# Mutating an antibody Fv against Carboxydothermus glutaredoxin

A cysteine at the head of a Cys-Pro-Tyr-Cys motif marks the site where this antibody Fv was modelled on glutaredoxin from Carboxydothermus. Beside it lie a threonine-rich loop and a helix bearing phenylalanines.

Target sequence: MAKIELFSTPTCPYCRLVRNFLQEKGLNFTDYDITKDLDAFERMFKTTGYTTVPTLIINDKEVIIGLDEERILKAVNES

Starting Fv: VH: QVQLKQSGAELVRPGASVKLSCKASGYGSDLDAINWLKKRPGQGLEWIARIFPFPNLIYYNENFKDKATLTAEKSSSNVYMQLSSLTSEDSAVYFCARTQFFSGGKPISGIDVWGTGTTVTVSS VL: DIVMTQSQKFMSTSGGDRVSITCKTSQNIGDRVAWFQQKPGQSPKLLIYSASNRYTGVSDRFTGSGSGTEFIFTISYAQSEDLADYFCHQNSGVNSTFGAGTKLELK

Predicted structure:
């Protein structure tokens, strides 16, 4: 099973699209609200160098910015 | 549009401290970061530190950790940098600059908006 | 720290010519390079982000290319208003580093 971490905010439209995609594919994920989980904010920034949401980290190595369905599925399937 | 206004020029004595300010105005995100940078004539820019005021996260360049201290006053949208134990090597123009937070799902990073700069002159 | 090297400290233009500035990095940083312009007495301005994307309002005379460890900034038709310092910048992690800069001057 792939480890999927989503870094997001509650009001971000693209974050909602990513959540919907993951849910529609039946993929389990941890959704970090970086406006409330400051350790998650720090980890996202230290790991990726980005200050952008939505950001996915898959299996602690694949960083995906935004709704990139093909890359997400490829990373999940190659785990 | 975001603008960064910096405090005025400083003439200071060796061994003293100085506190520089950077005020953000206009549209921005609470999750934007403010960087501080040093520019000396004939030399490249040096990154000193970055503060995310809302989560109160501060990252220092190791070369400046004993020189610079960043603070933020969120209510006034001010960020401050204090430089301590000043020497002639600290004479420079100091910039604040924003790293924008994006919620548009694009792989964008880096500094986009710069302040006007503050000249610090350490007397001999 | 990731070292950003601009081997050319000075470049000259007569106007109307193509100017290219190279920035090499000490490690692979993907496309996480930006290019800034600084005119005398002014603040730096962002021209190119993510190696090749022009920032809003930037003339299409300015282009960026490259990836990994080598990046090129090009002015396709240099004008007197382009006389400035040009810096590359990496933002691939917590620490930011800059090239030493290249000054574009009149011949």
């Amino acid at each position: 099973m792939a480890k999927i971490e989503l870094f997001s905010t509650p009001t971000c439209p693209y974050c909602r699209l990513v959540r919907n995609f993951l849910q529609e594919k039946g993929l389990n994920f941890t959704d970090y609200d970086i406006t409330k989980d400051l350790d998650a904010f720090e980890r996202m920034f230290k790991t990726t160098g980005y200050t952008t949401v939505p950001t996915l980290i898959i299996n602690d190595k694949e960083v995906i910015i935004g709704l990139d369905e093909e890359r997400i599925l490829k990373a999940v399937n190659e785990s | 549009q975001v603008q960064l206004k910096q405090s005025g020029a400083e003439l200071v004595r060796p061994g003293a401290s100085v506190k520089l300010s950077c005020k953000a105005s206009g549209y921005g995100s609470d999750l934007d970061a403010i960087n501080w940078l040093k520019k000396r004539p004939g030399q490249g820019l040096e990154w000193i530190a970055r503060i995310f005021p809302f989560p109160n996260l501060i990252y220092y360049n190791e070369n400046f950790k004993d020189k610079a201290t960043l603070t933020a006053e969120k209510s006034s949208s001010n960020v401050y940098m204090q430089l301590s134990s000043l020497t002639s090597e600290d004479s420079a123009v100091y910039f604040c600059a924003r790293t924008q937070f994006f919620s548009g799902g694009k792989p964008i990073s880096g500094i986009d908006v710069w302040g006007t700069g503050t000249t610090v002159t350490v007397s001999s | 720290d990731i070292v950003m090297t601009q081997s050319q400290k000075f470049m000259s233009t007569s106007g109307g010519d193509r100017v290219s500035i190279t920035c090499k990095t000490s490690q692979n940083i993907g496309d996480r390079v930006a290019w800034f312009q600084q005119k005398p007495g002014q603040s730096p301005k962002l021209l190119i982000y993510s190696a090749s994307n022009r920032y809003t309002g930037v003339s299409d005379r300015f282009t960026g290319s490259g990836s990994g460890t080598e990046f090129i900034f090009t002015i396709s038709y240099a004008q007197s208003e382009d006389l400035a310092d040009y810096f590359c910048h990496q933002n691939s992690g917590v620490n930011s580093t800059f090239g030493a800069g290249t000054k574009l001057e009149l011949k």

All structures were computed, and each effect came from comparing predicted interfaces rather than from measurement. Residues are numbered sequentially along each chain, not by an antibody convention.

At the start, heavy-chain CDR-H2 lay against target Phe41 and Phe45, CDR-H3 followed target Tyr50 to Val53, and the light chain met target Phe45 to Tyr50. Each design added mutations to the incumbent, the best design so far, and was compared with it.

## Design 1: heavy-chain p.Gly28Leu, light-chain p.Arg32Glu

Heavy-chain Gly28 had no steady target contact. Light-chain Arg32 hydrogen-bonded to the backbone of target Thr48 and to Tyr50, against which it also lay. With these mutations in place, the binder was predicted to underperform the incumbent by far. No reliable pose emerged. Glutamate cannot donate hydrogen bonds as arginine does, but losing the flexible glycine may also have mattered.

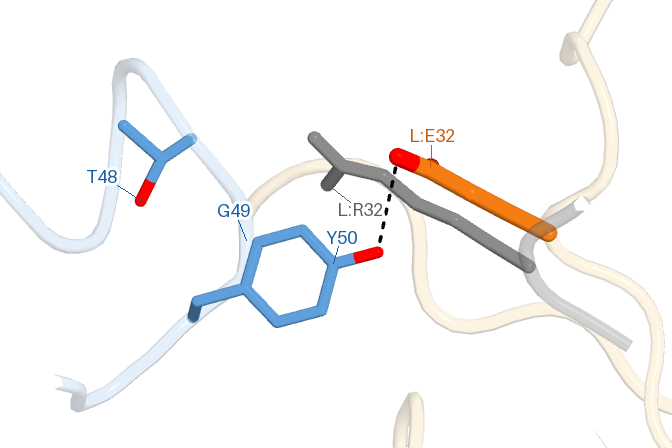
Light-chain p.Arg32Glu with target Thr48, Gly49 and Tyr50; close-ups show the old side chain gray, the new one orange and target residues blue. Each close-up shows one of several predicted models, with close polar atoms joined by dashes; the description keeps to bonds found in a majority of the models.

## Design 2: heavy-chain p.Phe102His and p.Gly105Asp

Heavy-chain Phe102 paired its backbone with target Thr51 and Val53 and rested on Thr52; Gly105 made a backbone hydrogen bond with Val53. Binding-wise, the variant was predicted to be about unchanged. His102 kept the phenylalanine's contacts, plausibly because backbone pairing needs no particular ring. Asp105 traded its bond for contact with target Tyr14.

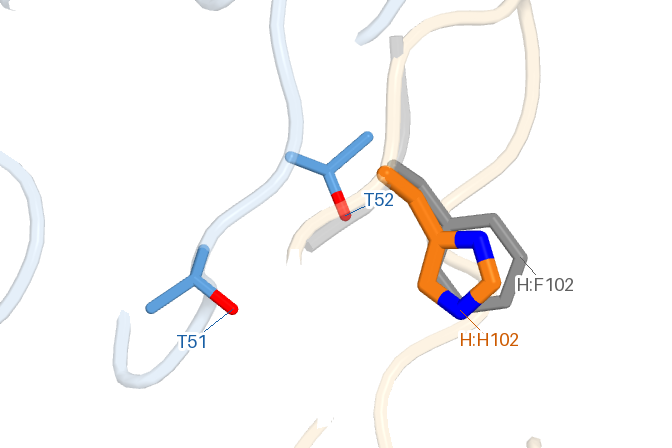
Heavy-chain p.Phe102His with target Thr51 and Thr52.

## Design 3: light-chain p.Arg32His and p.Ser92Pro

Light-chain Arg32 engaged target Thr48 and Tyr50, while Ser92 grazed Thr48 and Gly49. Carrying these mutations, the binder was impaired in predicted binding relative to the incumbent. His32 held on to Tyr50 but lost the Thr48 bond, perhaps for lack of reach. Pro92 only brushed Gly49, though its rigidity could have contributed.

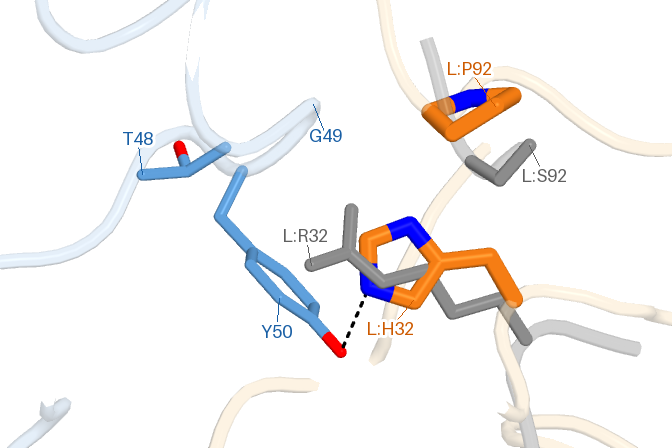
Light-chain p.Arg32His and p.Ser92Pro with target Thr48, Gly49 and Tyr50.

## Design 4: heavy-chain p.Lys106His and p.Ser109Glu

Heavy-chain Lys106 skimmed target Thr52 and Ile65, and Ser109 lay against Tyr50. For this variant, predicted affinity stayed roughly level. His106 made no steady contact, and Glu109 added a hydrogen bond to Tyr50. Such a bond may gain little when it replaces bonds to water.

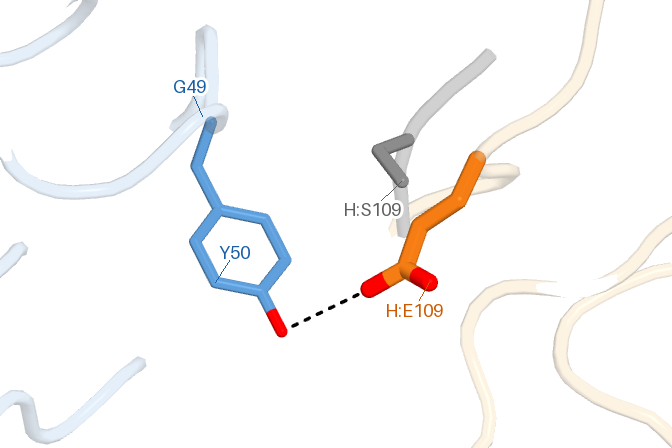
Heavy-chain p.Ser109Glu with target Gly49 and Tyr50.

## Design 5: heavy-chain p.Gly105Pro and p.Ser109Asn

Heavy-chain Gly105 bonded to the backbone of target Val53, and Ser109 touched Tyr50. In this variant, the binder's modelled hold on the target was stronger, and it became the incumbent. Pro105 sat against target Tyr14 and made a backbone hydrogen bond with Leu67, while Asn109 stayed on Tyr50. Proline suits aromatic faces and may have stiffened the loop, although the mutations were not separated.

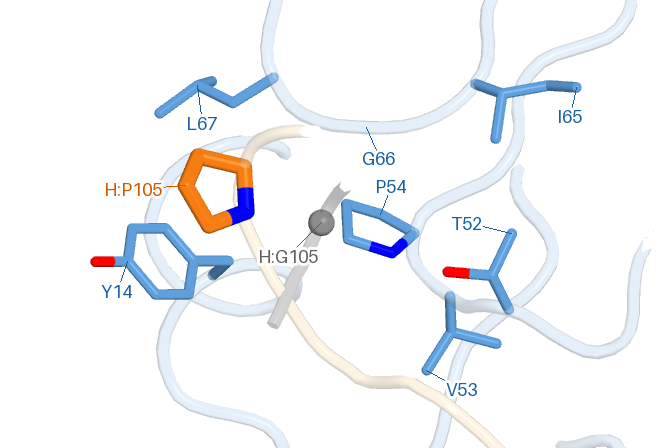
Heavy-chain p.Gly105Pro with target residues including Tyr14, Val53 and Leu67.

## Design 6: heavy-chain p.Ile108Val, light-chain p.Val94Phe

Heavy-chain Ile108 now lacked steady contact, while light-chain Val94 nestled against target Phe45 and Lys46. With these mutations, the binder was predicted to underperform the incumbent. Val108 only grazed target Thr52. Phe94 kept Lys46 but left Phe45, and light-chain Arg32 lost its hydrogen bond to target Tyr50. The larger ring may have displaced the light chain.

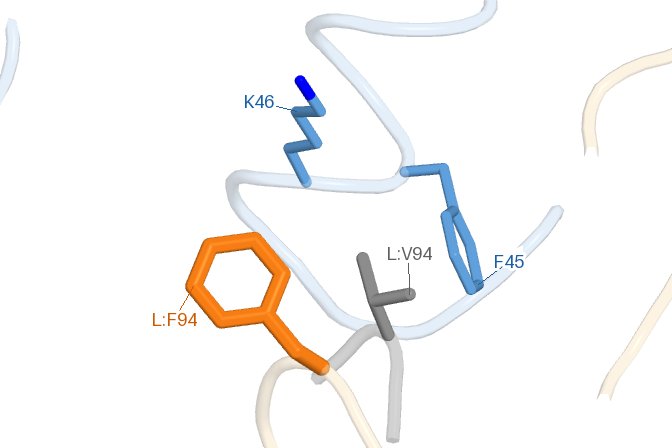
Light-chain p.Val94Phe with target Phe45 and Lys46.

## Design 7: heavy-chain p.Phe101Thr and p.Pro105Met

Heavy-chain Phe101 sat among target Ile34, Thr51 and Val53, and Pro105 engaged Tyr14 and Leu67. Binding-wise, the variant was predicted to be severely impaired. Thr101 touched and hydrogen-bonded to Thr51 alone. Met105 lay on Tyr14, Gly66 and Leu67 without the backbone bond, and heavy-chain Gln100 and Phe102 lost their backbone bonds to Thr51. Vacating a hydrophobic patch while freeing the loop probably loosened CDR-H3.

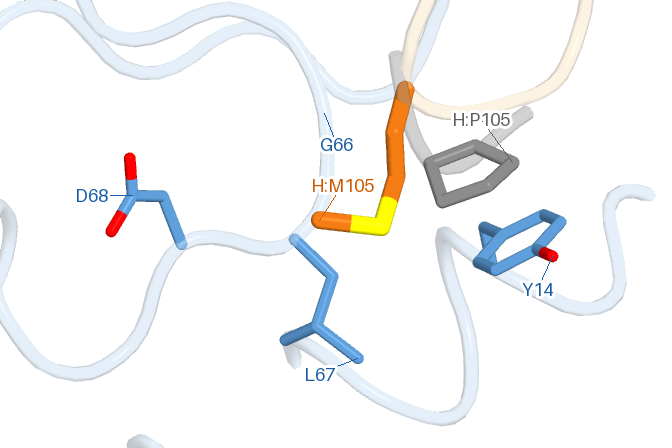
Heavy-chain p.Pro105Met with target Tyr14, Gly66, Leu67 and Asp68.

## Design 8: heavy-chain p.Arg50Asn, light-chain p.Arg32Leu

Heavy-chain Arg50 leaned on target Phe45, and light-chain Arg32 bonded to target Thr48 and Tyr50. Carrying these mutations, the binder was impaired in predicted binding. Asn50 still met Phe45, and Leu32 met Tyr50 without hydrogen bonds. New contacts with target Cys12, Ile34 and Tyr50 elsewhere did not compensate. Arginine's flat cation suits aromatic rings, so either replacement could have been costly.

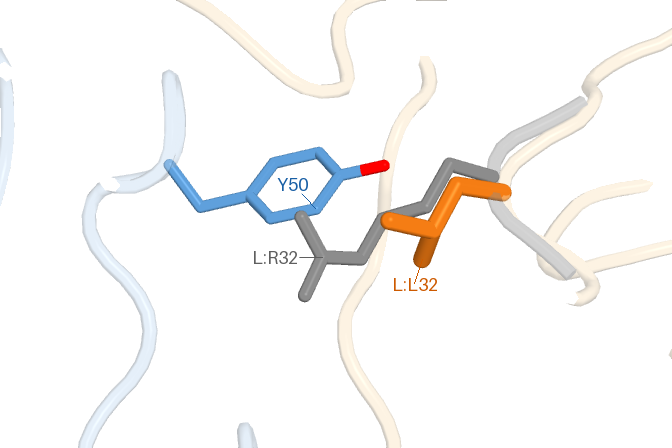
Light-chain p.Arg32Leu with target Tyr50, the old binder laid onto the new pose.

## Design 9: heavy-chain p.Gln100Tyr and p.Phe101Ile

The backbone of heavy-chain Gln100 bonded to target Thr51, and Phe101 covered Ile34, Thr51 and Val53. For this variant, predicted affinity fell steeply, and no dependable pose remained. Together with design 7, this suggested that position 101 needs its ring, though both designs carried another mutation.

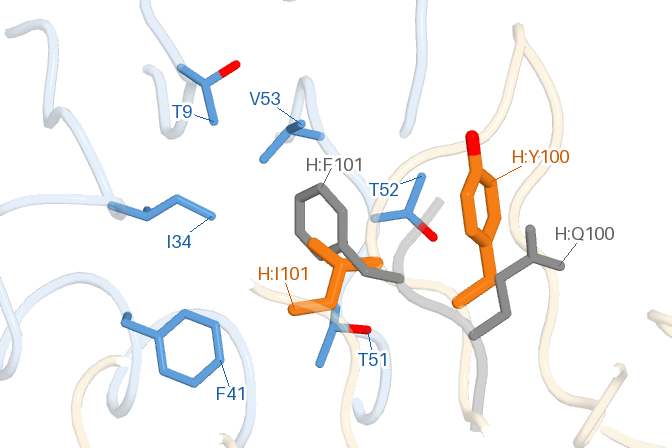
Heavy-chain p.Gln100Tyr and p.Phe101Ile with target residues including Ile34, Thr51 and Val53.

## Design 10: heavy-chain p.Ser103Glu and p.Ile108Val

Heavy-chain Ser103 only brushed target Cys12, Thr52 and Val53, and Ile108 had no steady partner. In this variant, the modelled hold was stronger, making it the incumbent. Glu103 hydrogen-bonded to target Thr9 and lay against Cys12 and Val53, apparently spanning a gap too wide for serine. The Val108 backbone bonded to target Thr52, and heavy-chain Leu31 gained contact with target Ile34. Either mutation may have helped.

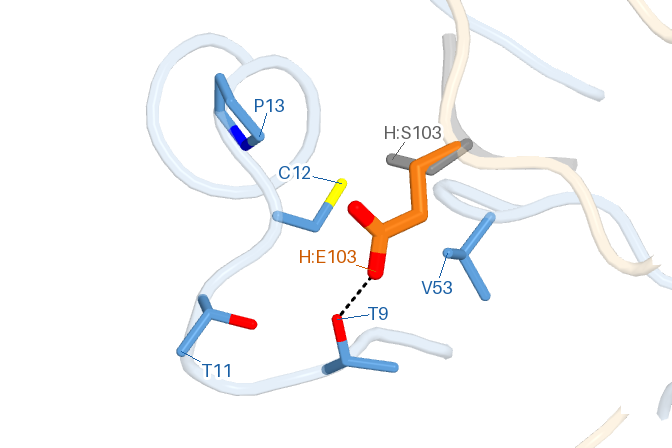
Heavy-chain p.Ser103Glu with target residues including Thr9, Cys12 and Val53.

## Design 11: heavy-chain p.Phe102Thr, light-chain p.Arg32Val

Heavy-chain Phe102 paired with the backbone of target Thr51 and Val53; light-chain Arg32 bonded to target Thr48 and lay on Tyr50. With these mutations, the binder was predicted roughly to match the incumbent. Thr102 preserved the pairing and added a hydrogen bond to target Thr52, while Val32 kept only Tyr50. Elsewhere, a bond to target Glu42 formed and that to Leu67 vanished. Gains may have offset losses, but Arg32 was evidently replaceable here.

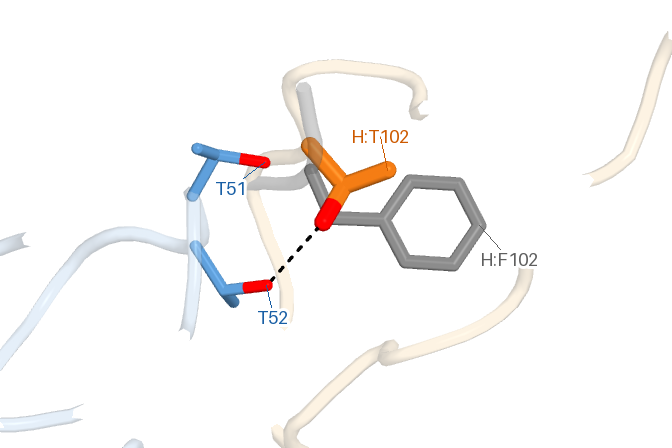
Heavy-chain p.Phe102Thr with target Thr51 and Thr52.

## Design 12: heavy-chain p.Arg50Tyr and p.Pro105Leu

Heavy-chain Arg50 rested on target Phe45, and Pro105 engaged Tyr14 and Leu67. Binding-wise, the variant was predicted to be greatly impaired. With no trustworthy pose, contacts offered no explanation. Tyrosine may have crowded Phe45, or leucine may have released the loop's shape.

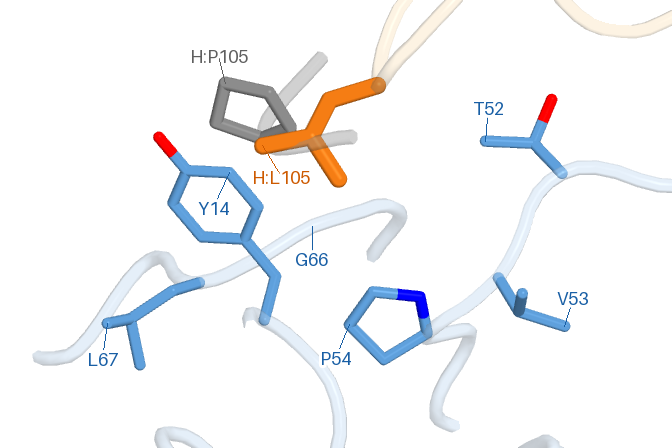
Heavy-chain p.Pro105Leu with target residues including Tyr14, Gly66 and Leu67.

## Design 13: heavy-chain p.Pro55Ser and p.Phe102Thr

Heavy-chain Pro55 touched target Leu38 and Phe41, and Phe102 paired with Thr51 and Val53. Carrying these mutations, the binder was essentially unchanged in predicted binding. Thr102 again added the bond to target Thr52. Ser55 kept only Leu38, and heavy-chain Leu31 left target Ile34, so lost hydrophobic contact possibly cancelled a polar gain.

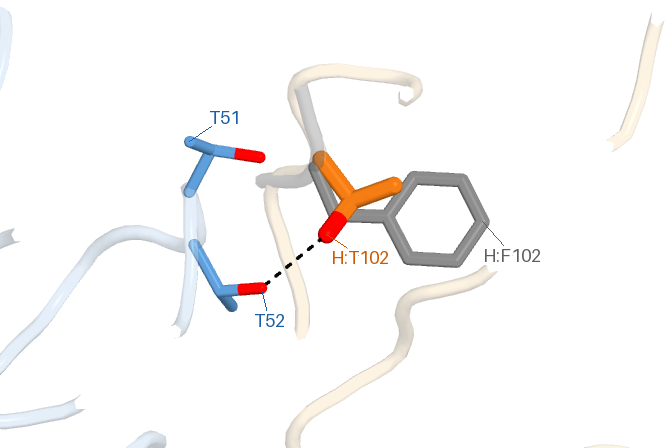
Heavy-chain p.Phe102Thr with target Thr51 and Thr52.

## Design 14: heavy-chain p.Asn109Ile, light-chain p.Val94Ile

Heavy-chain Asn109 by now bonded to the backbone of target Gly49 and lay on Tyr50. Light-chain Val94 touched target Phe45 and Lys46. For this variant, predicted affinity fell sharply. Ile94 kept the valine's contacts, but Ile109 had none that persisted. Heavy-chain Pro107 left target Tyr50 and Ile65, and the Leu67 bond broke. Despite some new contacts, a branched, nonpolar residue at 109 seemed to unsettle CDR-H3.

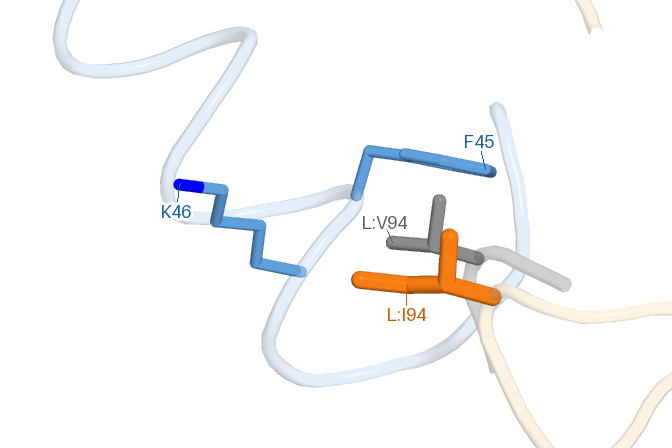
Light-chain p.Val94Ile with target Phe45 and Lys46.

## Design 15: heavy-chain p.Phe54Trp, light-chain p.Asn91Gly

Heavy-chain Phe54 lay on target Leu38, and light-chain Asn91 grazed target Gly49. In this variant, the modelled hold was about unchanged. Trp54 shifted to target Thr35, and Gly91 still skimmed Gly49. Both positions appeared peripheral.

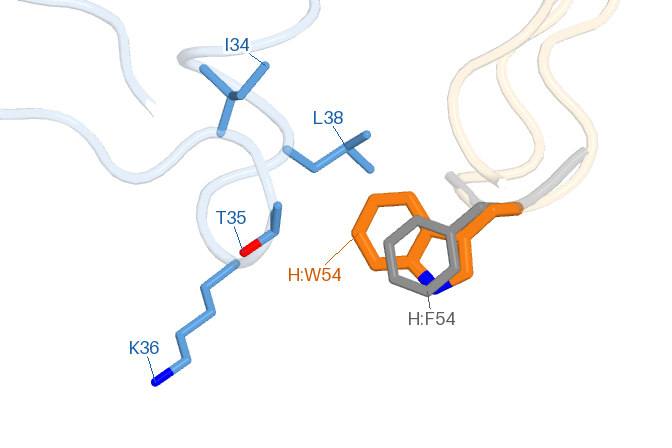
Heavy-chain p.Phe54Trp with target Ile34, Thr35, Lys36 and Leu38.

## Design 16: heavy-chain p.Phe54His and p.Pro105Asp

Heavy-chain Phe54 touched target Leu38, while Pro105 engaged Tyr14 and Leu67. With these mutations, the binder was predicted to underperform the incumbent badly. His54 merely brushed target Thr35, and Asp105 lost steady contact. Heavy-chain Phe101 left target Thr9, and the Val108 bond to target Thr52 disappeared. Aspartate had been tolerated in place of glycine in design 2, so the loop may since have come to depend on proline.

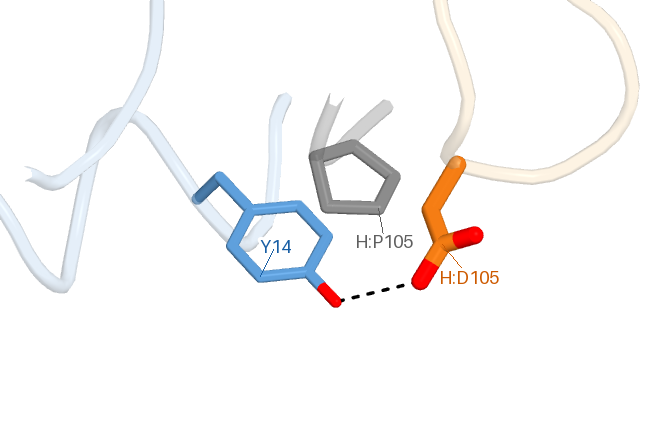
Heavy-chain p.Pro105Asp with target Tyr14, the old binder laid onto the new pose.

## Design 17: heavy-chain p.Phe54His and p.Phe102Thr

Heavy-chain Phe54 rested on target Leu38, and Phe102 paired with Thr51 and Val53. Binding-wise, the variant was predicted to be improved, and it became the incumbent. His54 made no steady contact, while Thr102 kept the pairing and bonded to target Thr52. Heavy-chain Tyr59 gained a hydrogen bond to target Glu42, as did light-chain Asp31 to target Tyr50. Since Thr102 had appeared in level designs, the benefit belonged to the combination. Tolerance of His54 also implicated Asp105 in design 16.

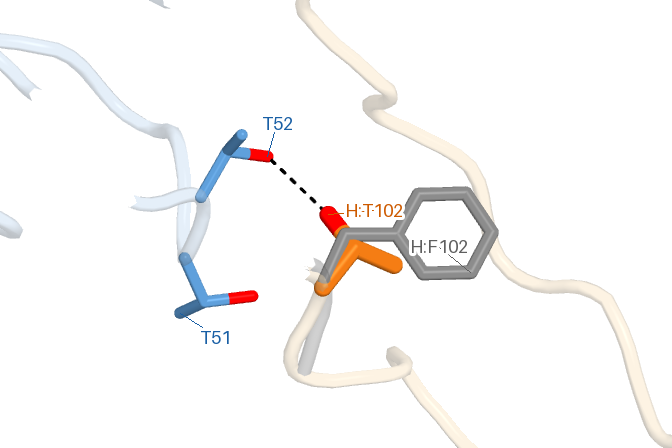
Heavy-chain p.Phe102Thr with target Thr51 and Thr52.

## Design 18: heavy-chain p.Phe52Leu, light-chain p.Arg32Tyr

Heavy-chain Phe52 sat among target Phe41, Phe45 and Thr51, and light-chain Arg32 engaged target Thr48 and Tyr50. Carrying these mutations, the binder was heavily impaired in predicted binding. Leu52 kept the same neighbours, but Tyr32 moved to target Ile65. Heavy-chain bonds to target Glu42 and Thr9 were lost, as was Phe101's contact with Ile34. Reduced aromatic packing, a repositioned light chain, or both may have shifted the interface.

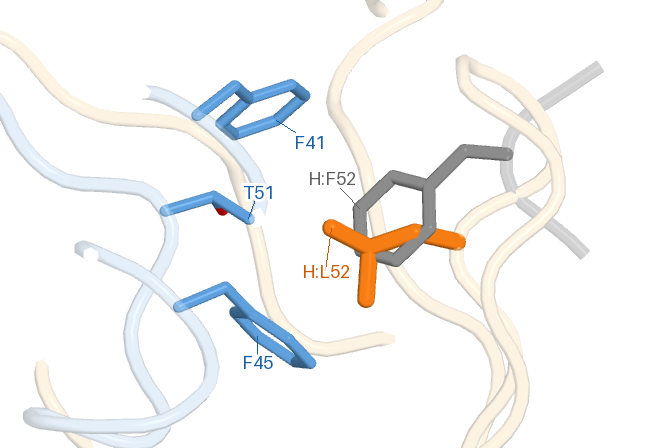
Heavy-chain p.Phe52Leu with target Phe41, Phe45 and Thr51.

## The final design

Design 17 was the best overall, with a confidently modelled interface and predicted binding far better than at the start. It carried heavy-chain p.Phe54His, p.Phe102Thr, p.Ser103Glu, p.Gly105Pro, p.Ile108Val and p.Ser109Asn.

Final Fv: VH: QVQLKQSGAELVRPGASVKLSCKASGYGSDLDAINWLKKRPGQGLEWIARIFPHPNLIYYNENFKDKATLTAEKSSSNVYMQLSSLTSEDSAVYFCARTQFTEGPKPVNGIDVWGTGTTVTVSS VL: DIVMTQSQKFMSTSGGDRVSITCKTSQNIGDRVAWFQQKPGQSPKLLIYSASNRYTGVSDRFTGSGSGTEFIFTISYAQSEDLADYFCHQNSGVNSTFGAGTKLELK

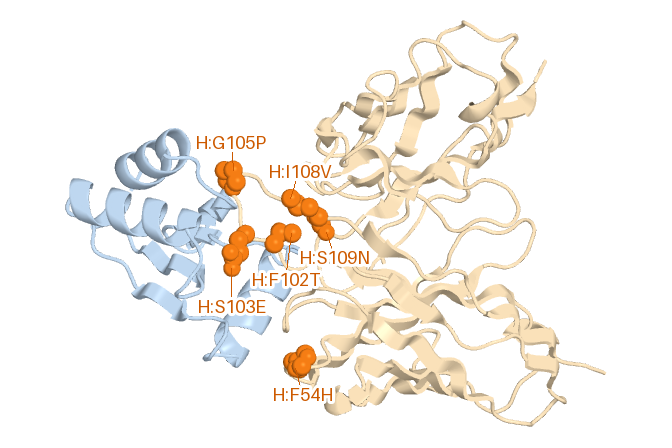
The whole final complex, with the target pale blue, the binder pale orange and side chains that differ from the start as orange spheres.

## What this target wants

The predictions favored a CDR-H3 whose backbone pairs with target Thr51 to Val53. Along it, the preferred heavy-chain side chains were an aromatic Phe101 against target Ile34 and Val53, a small hydroxyl at 102 for target Thr52, and a longer hydrogen-bond acceptor at 103 for target Thr9. Rigid Pro105 suited target Tyr14, and a polar residue at 109 suited target Tyr50.

On the target helix bearing Phe41 and Phe45, the predictions favored keeping heavy-chain Arg50, Phe52 and Tyr59, with compact light-chain Val94 by target Lys46. Light-chain Arg32 was the safest partner for target Thr48 and Tyr50, although valine was tolerated once. Heavy-chain position 54 was permissive.

Changes to avoid, according to the predictions, were removing the rings at heavy-chain 52 or 101, replacing Pro105, putting a branched hydrophobe at heavy-chain 109, and placing an acid or aromatic ring at light-chain 32. Because mutations came in pairs, each of these preferences remains an inference.